Researcher: The site on this dihydroneopterin aldolase from Myxococcota mixes small nonpolar patches with charged side chains. How does a nanobody cover the former without leaving the latter short of partners?

The target is: MVTEYTIRLHSIRFRTNMGASRSERSIPQEILVDVELTLPVAALPRRDLRRDAVDYGVIADLVVKEGLAEPYHLLETYAQRLVDRLLETTPALRVRVGATKLRVPTSHSVDRAVVELVASRD

The starting nanobody is: QVQLVESGGGLVQAGGSLRLSCAASGSVSRILSMGWYRQAPGKERELVAAIIIRFGIGYYADSVKGRFTISRDNAKNTVYLQMNSLKPEDTAVYYCAAKVLGRPEKYWGQGTQVTVSS

Structure prediction before any mutation:
């Protein structure tokens, strides 16, 4: 018996002025976003029609638009805004957002930094 | 701030029906979902049914599917739980809950007792 289904969008890529310091924010940073939506079976399309389904393009557009709307200082703040927006605009029961910064300004060798948030209706 | 007021609990014989109501007041425009949880003595609080306000989509615990129906009255900011074919196992305190945009924790009502006698 199907009770839930999952939509995953991997590596939504864009560039934005993001970072804790002014120098970081002066150069666009490449950001990768992963989104996972867990949805109730009642949200599955009953017909094979695009308008009946959760629109992946709309979700990807939302992710990019939110990331470009302001120069976030923290990945955490951006991710928090995303989970709120996704819960507001989709019938998801649970949302997982992973935001990746490919350049980490530290004196140590760090390949990338990932912030992952999970939010649910329950 | 959101306030939730439950009503409709009581004592009913097995096989009977009850209808619970939950009225929301306050910042109701920010409510993402409303629903019902229940807690029997010695057990953890569990989801019974909830409705996603924007989409009108209800979702249910397996134990109540086909017997319980969640619905809403948009004009009154009120959610109803129609409980049919009640069993003694449904005996619990039923709590209304609301998930609010931007808040990490749910808002809870004070609970209403439902007792199903055999």
């Amino acid at each position: 018996m199907v009770t839930e289904y999952t939509i995953r969008l991997h590596s939504i890529r864009f560039r934005t002025n993001m970072g804790a310091s002014r120098s970081e924010r002066s150069i666009p940073q490449e950001i990768l976003v992963d989104v996972e939506l867990t949805l109730p079976v009642a949200a599955l399309p009953r017909r094979d029609l695009r308008r009946d389904a959760v629109d992946y393009g709309v979700i990807a557009d939302l992710v990019v638009k939110e990331g470009l709307a302001e120069p976030y200082h923290l990945l955490e703040t951006y991710a928090q805004r995303l989970v709120d927006r996704l819960l507001e605009t989709t019938p998801a029961l649970r949302v997982r957002v992973g935001a990746t910064k490919l350049r980490v300004p530290t004196s140590h060798s760090v390949d990338r930094a990932v912030v992952e948030l999970v939010a649910s209706r329950d | 701030q959101v306030q939730l007021v439950e009503s409709g609990g009581g004592l009913v014989q097995a096989g009977g029906s009850l209808r619970l109501s939950c009225a929301a007041s306050g910042s109701v425009s920010r409510i993402l979902s409303m629903g019902w949880y229940r807690q029997a003595p010695g057990k953890e609080r569990e989801l019974v049914a909830a409705i996603i306000i924007r989409f009108g989509i209800g979702y249910y615990a397996d134990s109540v599917k086909g017997r319980f129906t969640i619905s809403r009255d948009n004009a009154k900011n009120t959610v109803y739980l129609q409980m049919n074919s009640l069993k003694p196992e449904d005996t619990a305190v039923y709590y209304c809950a609301a998930k609010v945009l931007g808040r990490p924790e749910k808002y809870w009502g004070q609970g209403t007792q439902v007792t199903v006698s055999s």

Modeller: Every structure and binding effect here is a model's prediction, with no assay behind it. Numbering is sequential along each chain, not an antibody scheme. Swaps are always in the nanobody, and the residues it contacts are the target's.

Researcher: The first candidate takes Leu32 to Tyr in CDR1, plus Ala50 to Gly and Phe55 to Trp in CDR2. Leu32 touches the target's Glu88, Ala50 has no lasting contact, and Phe55 covers Thr89, Thr90 and Pro91.

Modeller: It comes out ahead in the prediction and becomes the working design. Tyr32 keeps Glu88, Trp55 covers Thr90 and Pro91, and Gly102's backbone now hydrogen-bonds to Glu88, though Arg54 loses its bond there. Larger rings may cover the surface better, but no single swap can take the credit.

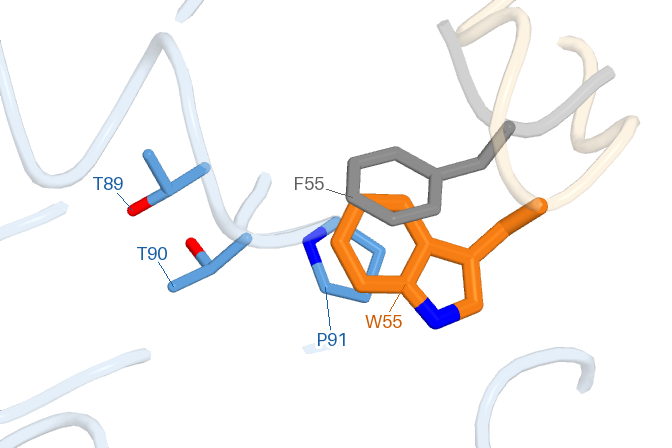
Phe55 to Trp beside Thr89, Thr90 and Pro91, with the old side chain gray, the new one orange and target residues blue. Each close-up shows one of several predicted models, with close polar atoms joined by dashes; only those that persist from model to model count as bonds in the text.

Researcher: What about Ile57 to Leu, Tyr59 to Leu and, in CDR3, Gly102 to Pro? Ile57 meets Pro40, Ala42 and Ala43, Tyr59 meets Leu93 and Arg121, and Gly102 has that backbone bond.

Modeller: That ranks far lower, with no reliable placement on the target. Proline lacks a backbone NH and restricts the loop, but either leucine could also be responsible.

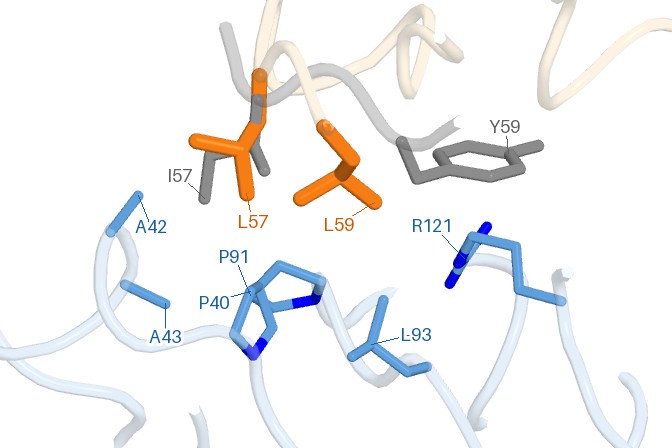
Ile57 to Leu and Tyr59 to Leu near the target's Pro40, Ala42, Ala43, Leu93 and Arg121.

Researcher: Ser33, in CDR1, has no consistent partner. How does Ser33 to Asn fare?

Modeller: It outperforms in silico and joins the working design. Asn33 hydrogen-bonds to the target's Arg121, and Tyr32 adds contact with Leu87. The longer amide probably reaches a partner that serine cannot.

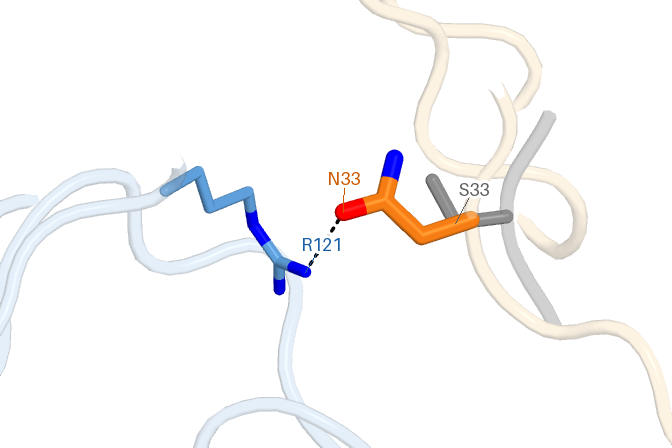
Ser33 to Asn beside the target's Arg121.

Researcher: Trp55 now lies over Thr89, Thr90 and Pro91. And Trp55 to Met?

Modeller: It is predicted to bind far worse, and no dependable pose emerges. A flexible chain seems a poor substitute for a flat ring against this proline-containing loop.

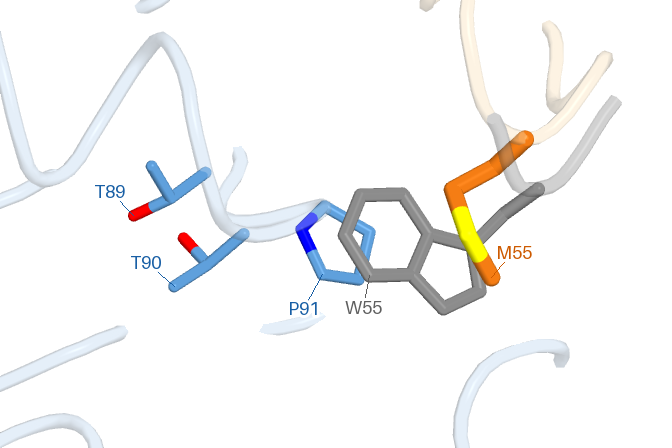
Trp55 to Met by the target's Thr89, Thr90 and Pro91.

Researcher: Take Tyr32 to Val, Asn33 to Thr and Pro104 to Ile. Tyr32 rests on Leu87 and Glu88, Asn33 bonds to Arg121, and Pro104, in CDR3, has no regular contact.

Modeller: The candidate falls far behind in the prediction. Val32 only grazes Glu88, Thr33 hardly reaches Arg121, and Ile104 finds no partner. Lys99 gains a salt bridge to Glu88, but the shorter CDR1 side chains probably give up too much.

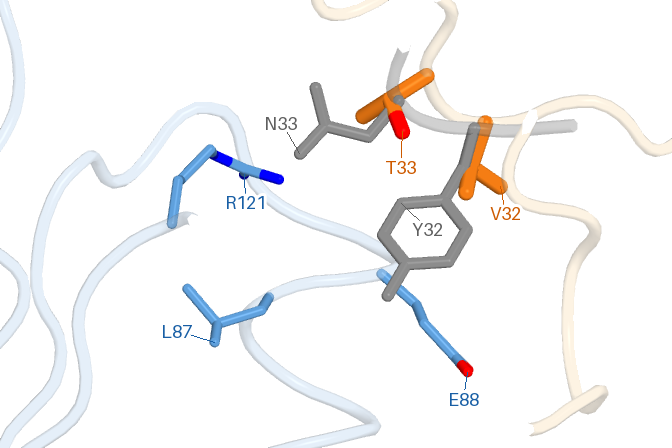
Tyr32 to Val and Asn33 to Thr near the target's Leu87, Glu88 and Arg121.

Researcher: Consider Tyr59 to Phe with Leu101 to Val. Tyr59 sits against Leu93 and Arg121, and Leu101, in CDR3, against Glu88.

Modeller: This ranks higher, and both swaps enter the working design. Phe59 adds contact with the target's Asp122, while Val101 keeps Glu88. Lys99 forms a salt bridge to Asp122 and Lys106 packs against it, as framework Tyr37 and Leu47 lose their packing there. Trimming either side chain may let the charges settle closer.

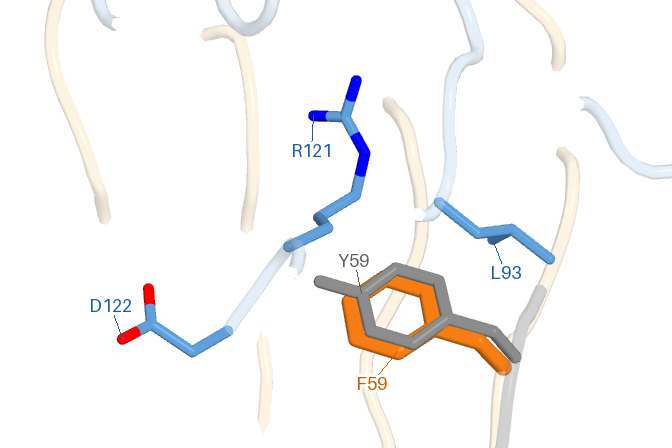
Tyr59 to Phe with the target's Leu93, Arg121 and Asp122.

Researcher: What does Tyr32 to Met do alone, where the ring spans Leu87 and Glu88?

Modeller: It underperforms badly in silico. Met32 retains only Glu88, and Lys99's salt bridge disappears. The ring may help position the wider interface.

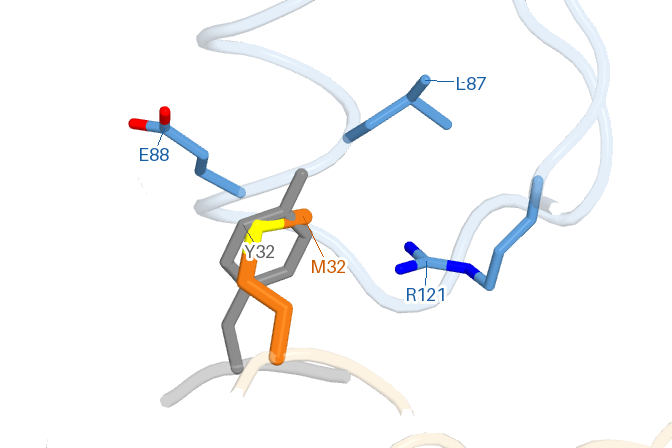
Tyr32 to Met near the target's Leu87, Glu88 and Arg121.

Researcher: Lys106, in CDR3, packs against Asp122 and pairs with its charge. What about Lys106 to Pro?

Modeller: That ranks much lower. The nanobody takes a different pose, and Pro106 has no lasting contact. Either the missing charge or proline's backbone constraint could explain it.

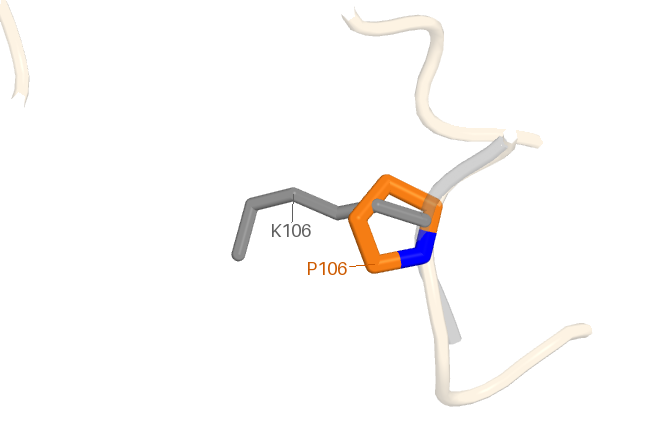
Lys106 to Pro, with the old binder laid onto the new pose and no target residue near enough to draw.

Researcher: And Lys99 to Asn, at the other salt bridge to Asp122?

Modeller: Predicted binding is far worse. Asn99 has no steady partner, and Asn33 loses its bond to Arg121, although Leu47 regains Asp122. A short, neutral amide apparently cannot replace lysine's reach and charge.

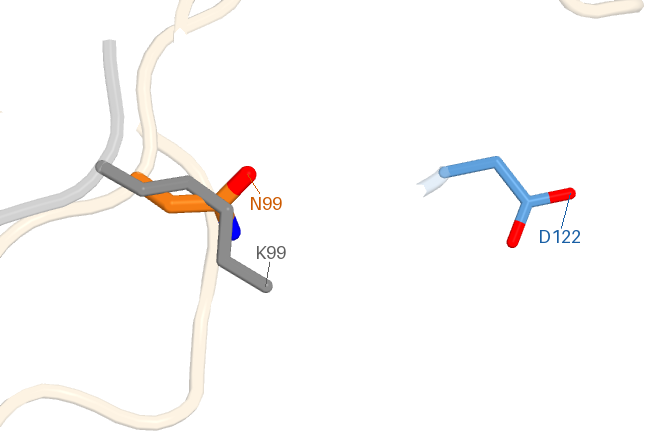
Lys99 to Asn beside the target's Asp122.

Researcher: In CDR2, Ile52 touches Pro91 and Arg121, and Ile57 covers Pro40, Ala42 and Ala43. How about Ile52 to Ser with Ile57 to Trp?

Modeller: The pair comes out far behind, without a trustworthy predicted pose. Serine may leave a gap, or tryptophan may crowd the alanine patch.

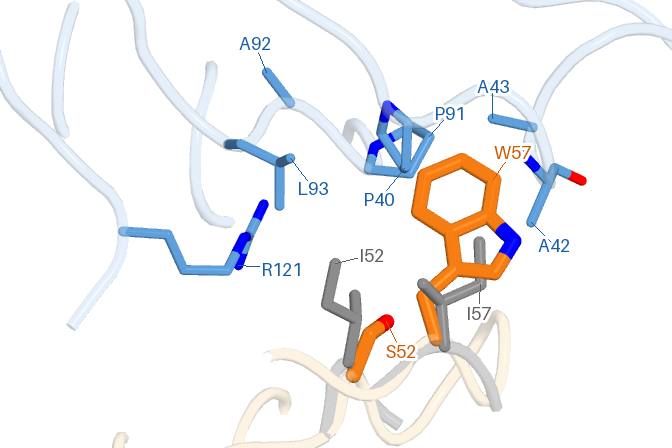
Ile52 to Ser and Ile57 to Trp, laid onto the earlier pose near the target's Pro40, Ala42, Ala43, Pro91 and Arg121.

Researcher: Suppose Tyr32 goes to Leu and Val101 to Leu, their starting residues. Both currently touch Glu88, and Tyr32 also Leu87.

Modeller: It ranks far lower. Those contacts survive, Leu101 adds the target's Asp84, and Asn33 and Arg54 gain bonds to the target's backbone. But both lysine salt bridges and Gly102's bond vanish, which probably outweighs the gains.

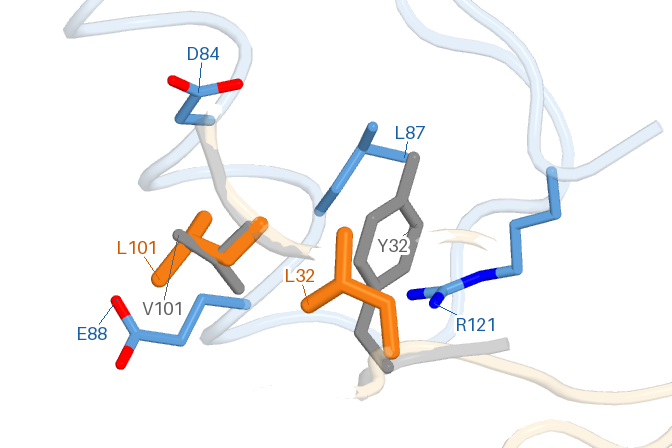
Tyr32 to Leu and Val101 to Leu near the target's Asp84, Leu87, Glu88 and Arg121, with the old binder laid onto the new pose.

Researcher: What of Tyr32 to Ile, Asn33 to Thr and Phe59 to Tyr? Tyr32 covers Leu87 and Glu88, Asn33 bonds to Arg121 and Asp122's backbone, and Phe59 meets Leu93, Arg121 and Asp122.

Modeller: Together they underperform by a wide margin in silico. Ile32 loses Leu87, Thr33 merely brushes Arg121, Tyr59 loses Asp122, and Lys99's bridge breaks. Threonine again looks too short, though the swaps cannot be separated.

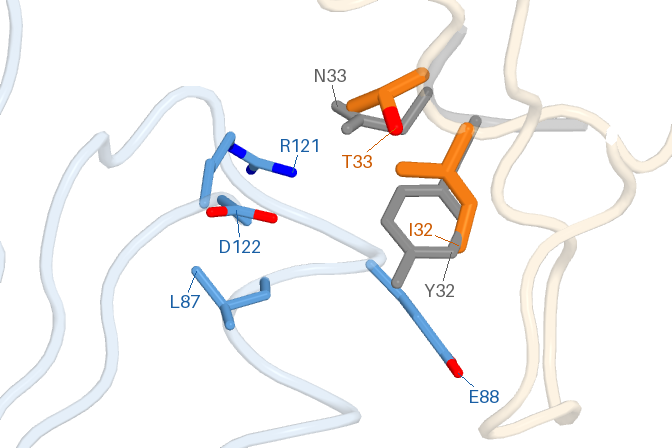
Tyr32 to Ile and Asn33 to Thr by the target's Leu87, Glu88, Arg121 and Asp122.

Researcher: Now Phe59 to Ser and Gly102 to Asn, changing the ring on Leu93, Arg121 and Asp122 and the residue whose backbone bonds to Glu88?

Modeller: It is predicted to bind much worse. Asn102 keeps that bond and adds one to the target's Arg85, but Ser59 loses contact, the pose shifts, and Asn33 leaves Arg121. The missing ring is a plausible cause.

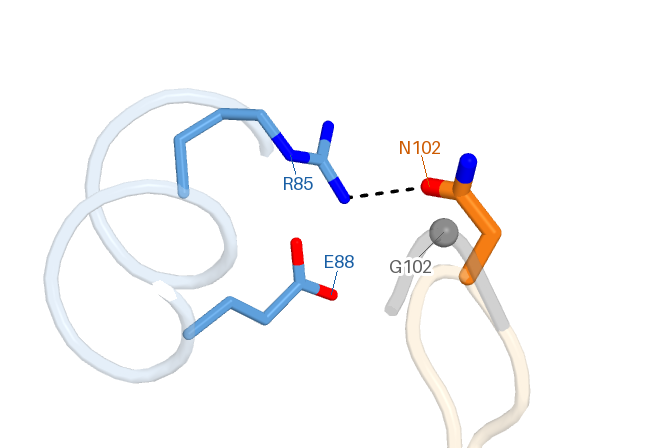
Gly102 to Asn beside the target's Arg85 and Glu88.

Researcher: And Ile52 to Leu with Gly102 to Ile? The old residues contact Pro91 and Arg121, and Glu88, respectively.

Modeller: That ranks far lower, with no convincing placement. Leucine's different branching may fit poorly, or the CDR3 loop may need glycine's freedom.

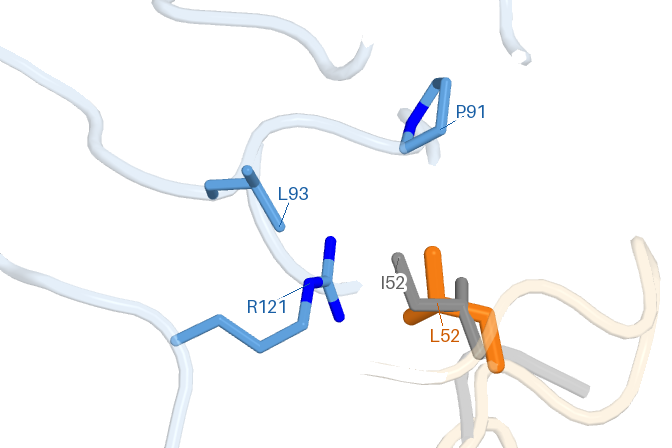
Ile52 to Leu, laid onto the earlier pose by the target's Pro91, Leu93 and Arg121.

Researcher: Take Trp55 to Glu, Lys99 to Asn and Gly102 to Tyr. These positions engage the Thr89 to Pro91 stretch, Asp122 and Glu88.

Modeller: The prediction puts it far behind and gives no reliable pose. Asn99 already fares poorly alone, and glutamate may add repulsion near an acidic surface.

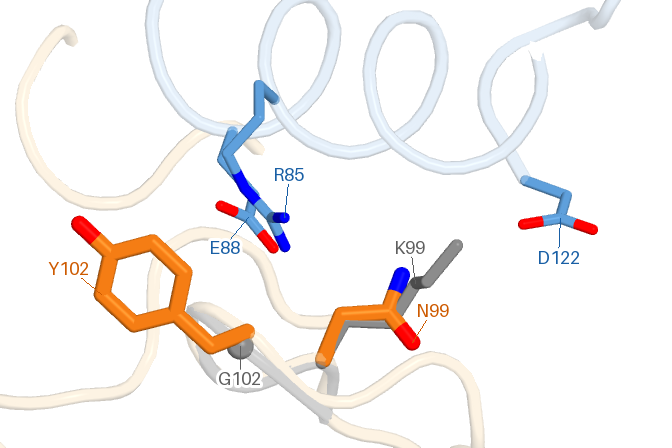
Lys99 to Asn and Gly102 to Tyr, laid onto the earlier pose near the target's Arg85, Glu88 and Asp122.

Researcher: How about Tyr32 to Trp with Arg54 to Ser? Tyr32 lies on Leu87 and Glu88, while Arg54, in CDR2, only skims Thr89.

Modeller: It underperforms heavily in silico, and its placement is uncertain. Tryptophan may be too bulky, or Arg54 may matter more than its faint contact suggests.

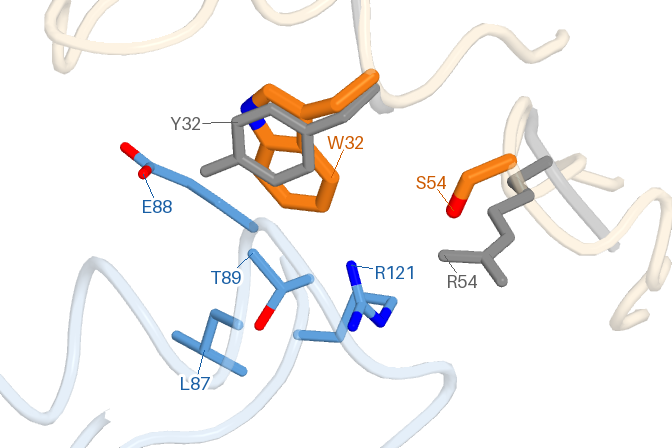
Tyr32 to Trp and Arg54 to Ser near the target's Leu87, Glu88, Thr89 and Arg121.

Researcher: Val101 rests against Glu88. What does Val101 to Phe give?

Modeller: It ranks lower, though not drastically. Phe101 still touches Glu88, so the contacts don't explain the drop.

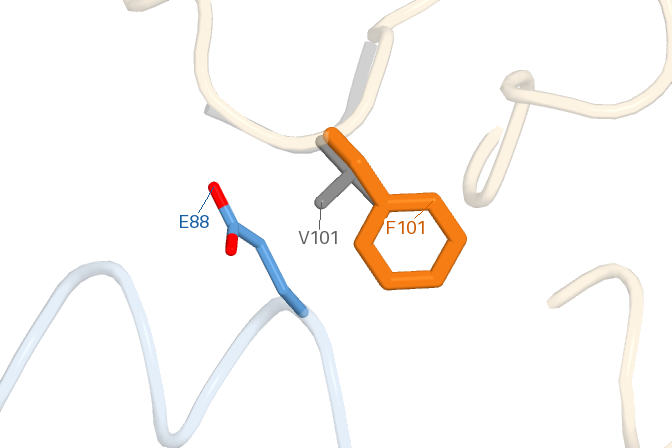
Val101 to Phe beside the target's Glu88.

Researcher: Consider Tyr32 to Leu, Ile52 to Met and Val101 to Leu. Tyr32 touches Leu87 and Glu88, Ile52 Pro91 and Arg121, and Val101 Glu88.

Modeller: This is predicted to bind far worse. Met52 adds Leu93, but Leu32 loses Leu87, and Lys99's bridge and Gly102's bond go. The two leucines fare badly without Met52 too, so methionine need not be to blame.

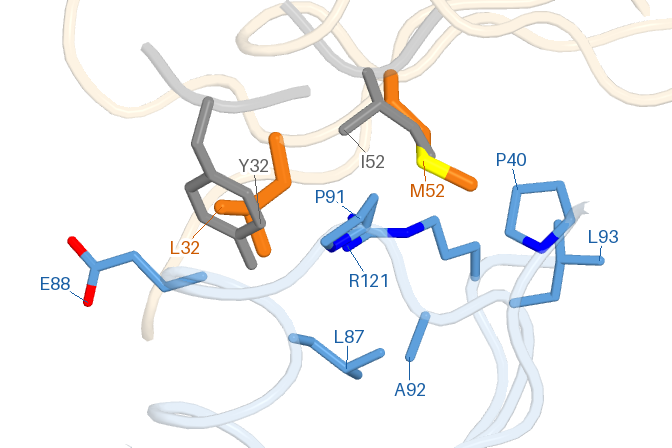
Tyr32 to Leu and Ile52 to Met near the target's Leu87, Glu88, Pro91, Leu93 and Arg121.

Researcher: Which design leads overall, and what does this target want?

Modeller: The working design, carrying Tyr32, Asn33, Gly50, Trp55, Phe59 and Val101, ranks far higher than the start and has a confidently predicted interface.

Its sequence is: QVQLVESGGGLVQAGGSLRLSCAASGSVSRIYNMGWYRQAPGKERELVAGIIIRWGIGFYADSVKGRFTISRDNAKNTVYLQMNSLKPEDTAVYYCAAKVVGRPEKYWGQGTQVTVSS

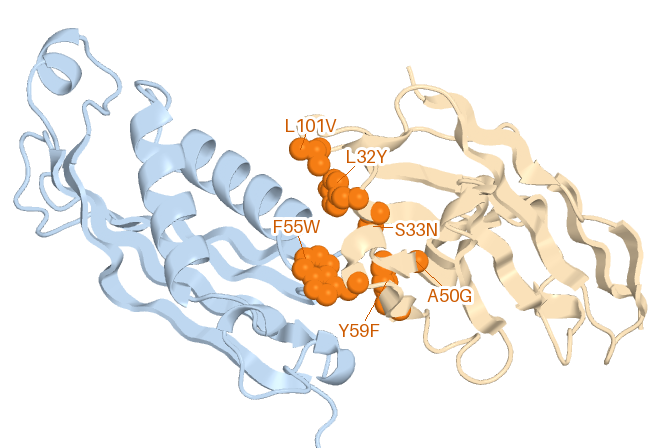
The whole final complex, with the target pale blue, the binder pale orange and side chains that differ from the start as orange spheres.

Modeller: The predictions favor rings at three nanobody positions: Tyr32 on the target's Leu87 and Glu88, Trp55 over Thr89 to Pro91, and Phe59 against Leu93, Arg121 and Asp122. Ile52 covers Pro91 and Ile57 the alanine patch, while compact Val101 and Gly102's backbone meet Glu88, though the isoleucines and glycine are only ever changed alongside other residues.

On the polar side, they favor Asn33 bonding to Arg121 and both Lys99 and Lys106 pairing with Asp122, whose backbone also bonds to Asn33 and Tyr37. They disfavor methionine in place of the rings at 32 or 55, phenylalanine at 101, and giving up either lysine. Extra contacts elsewhere do not rescue candidates that disturb the network around Arg121 and Asp122.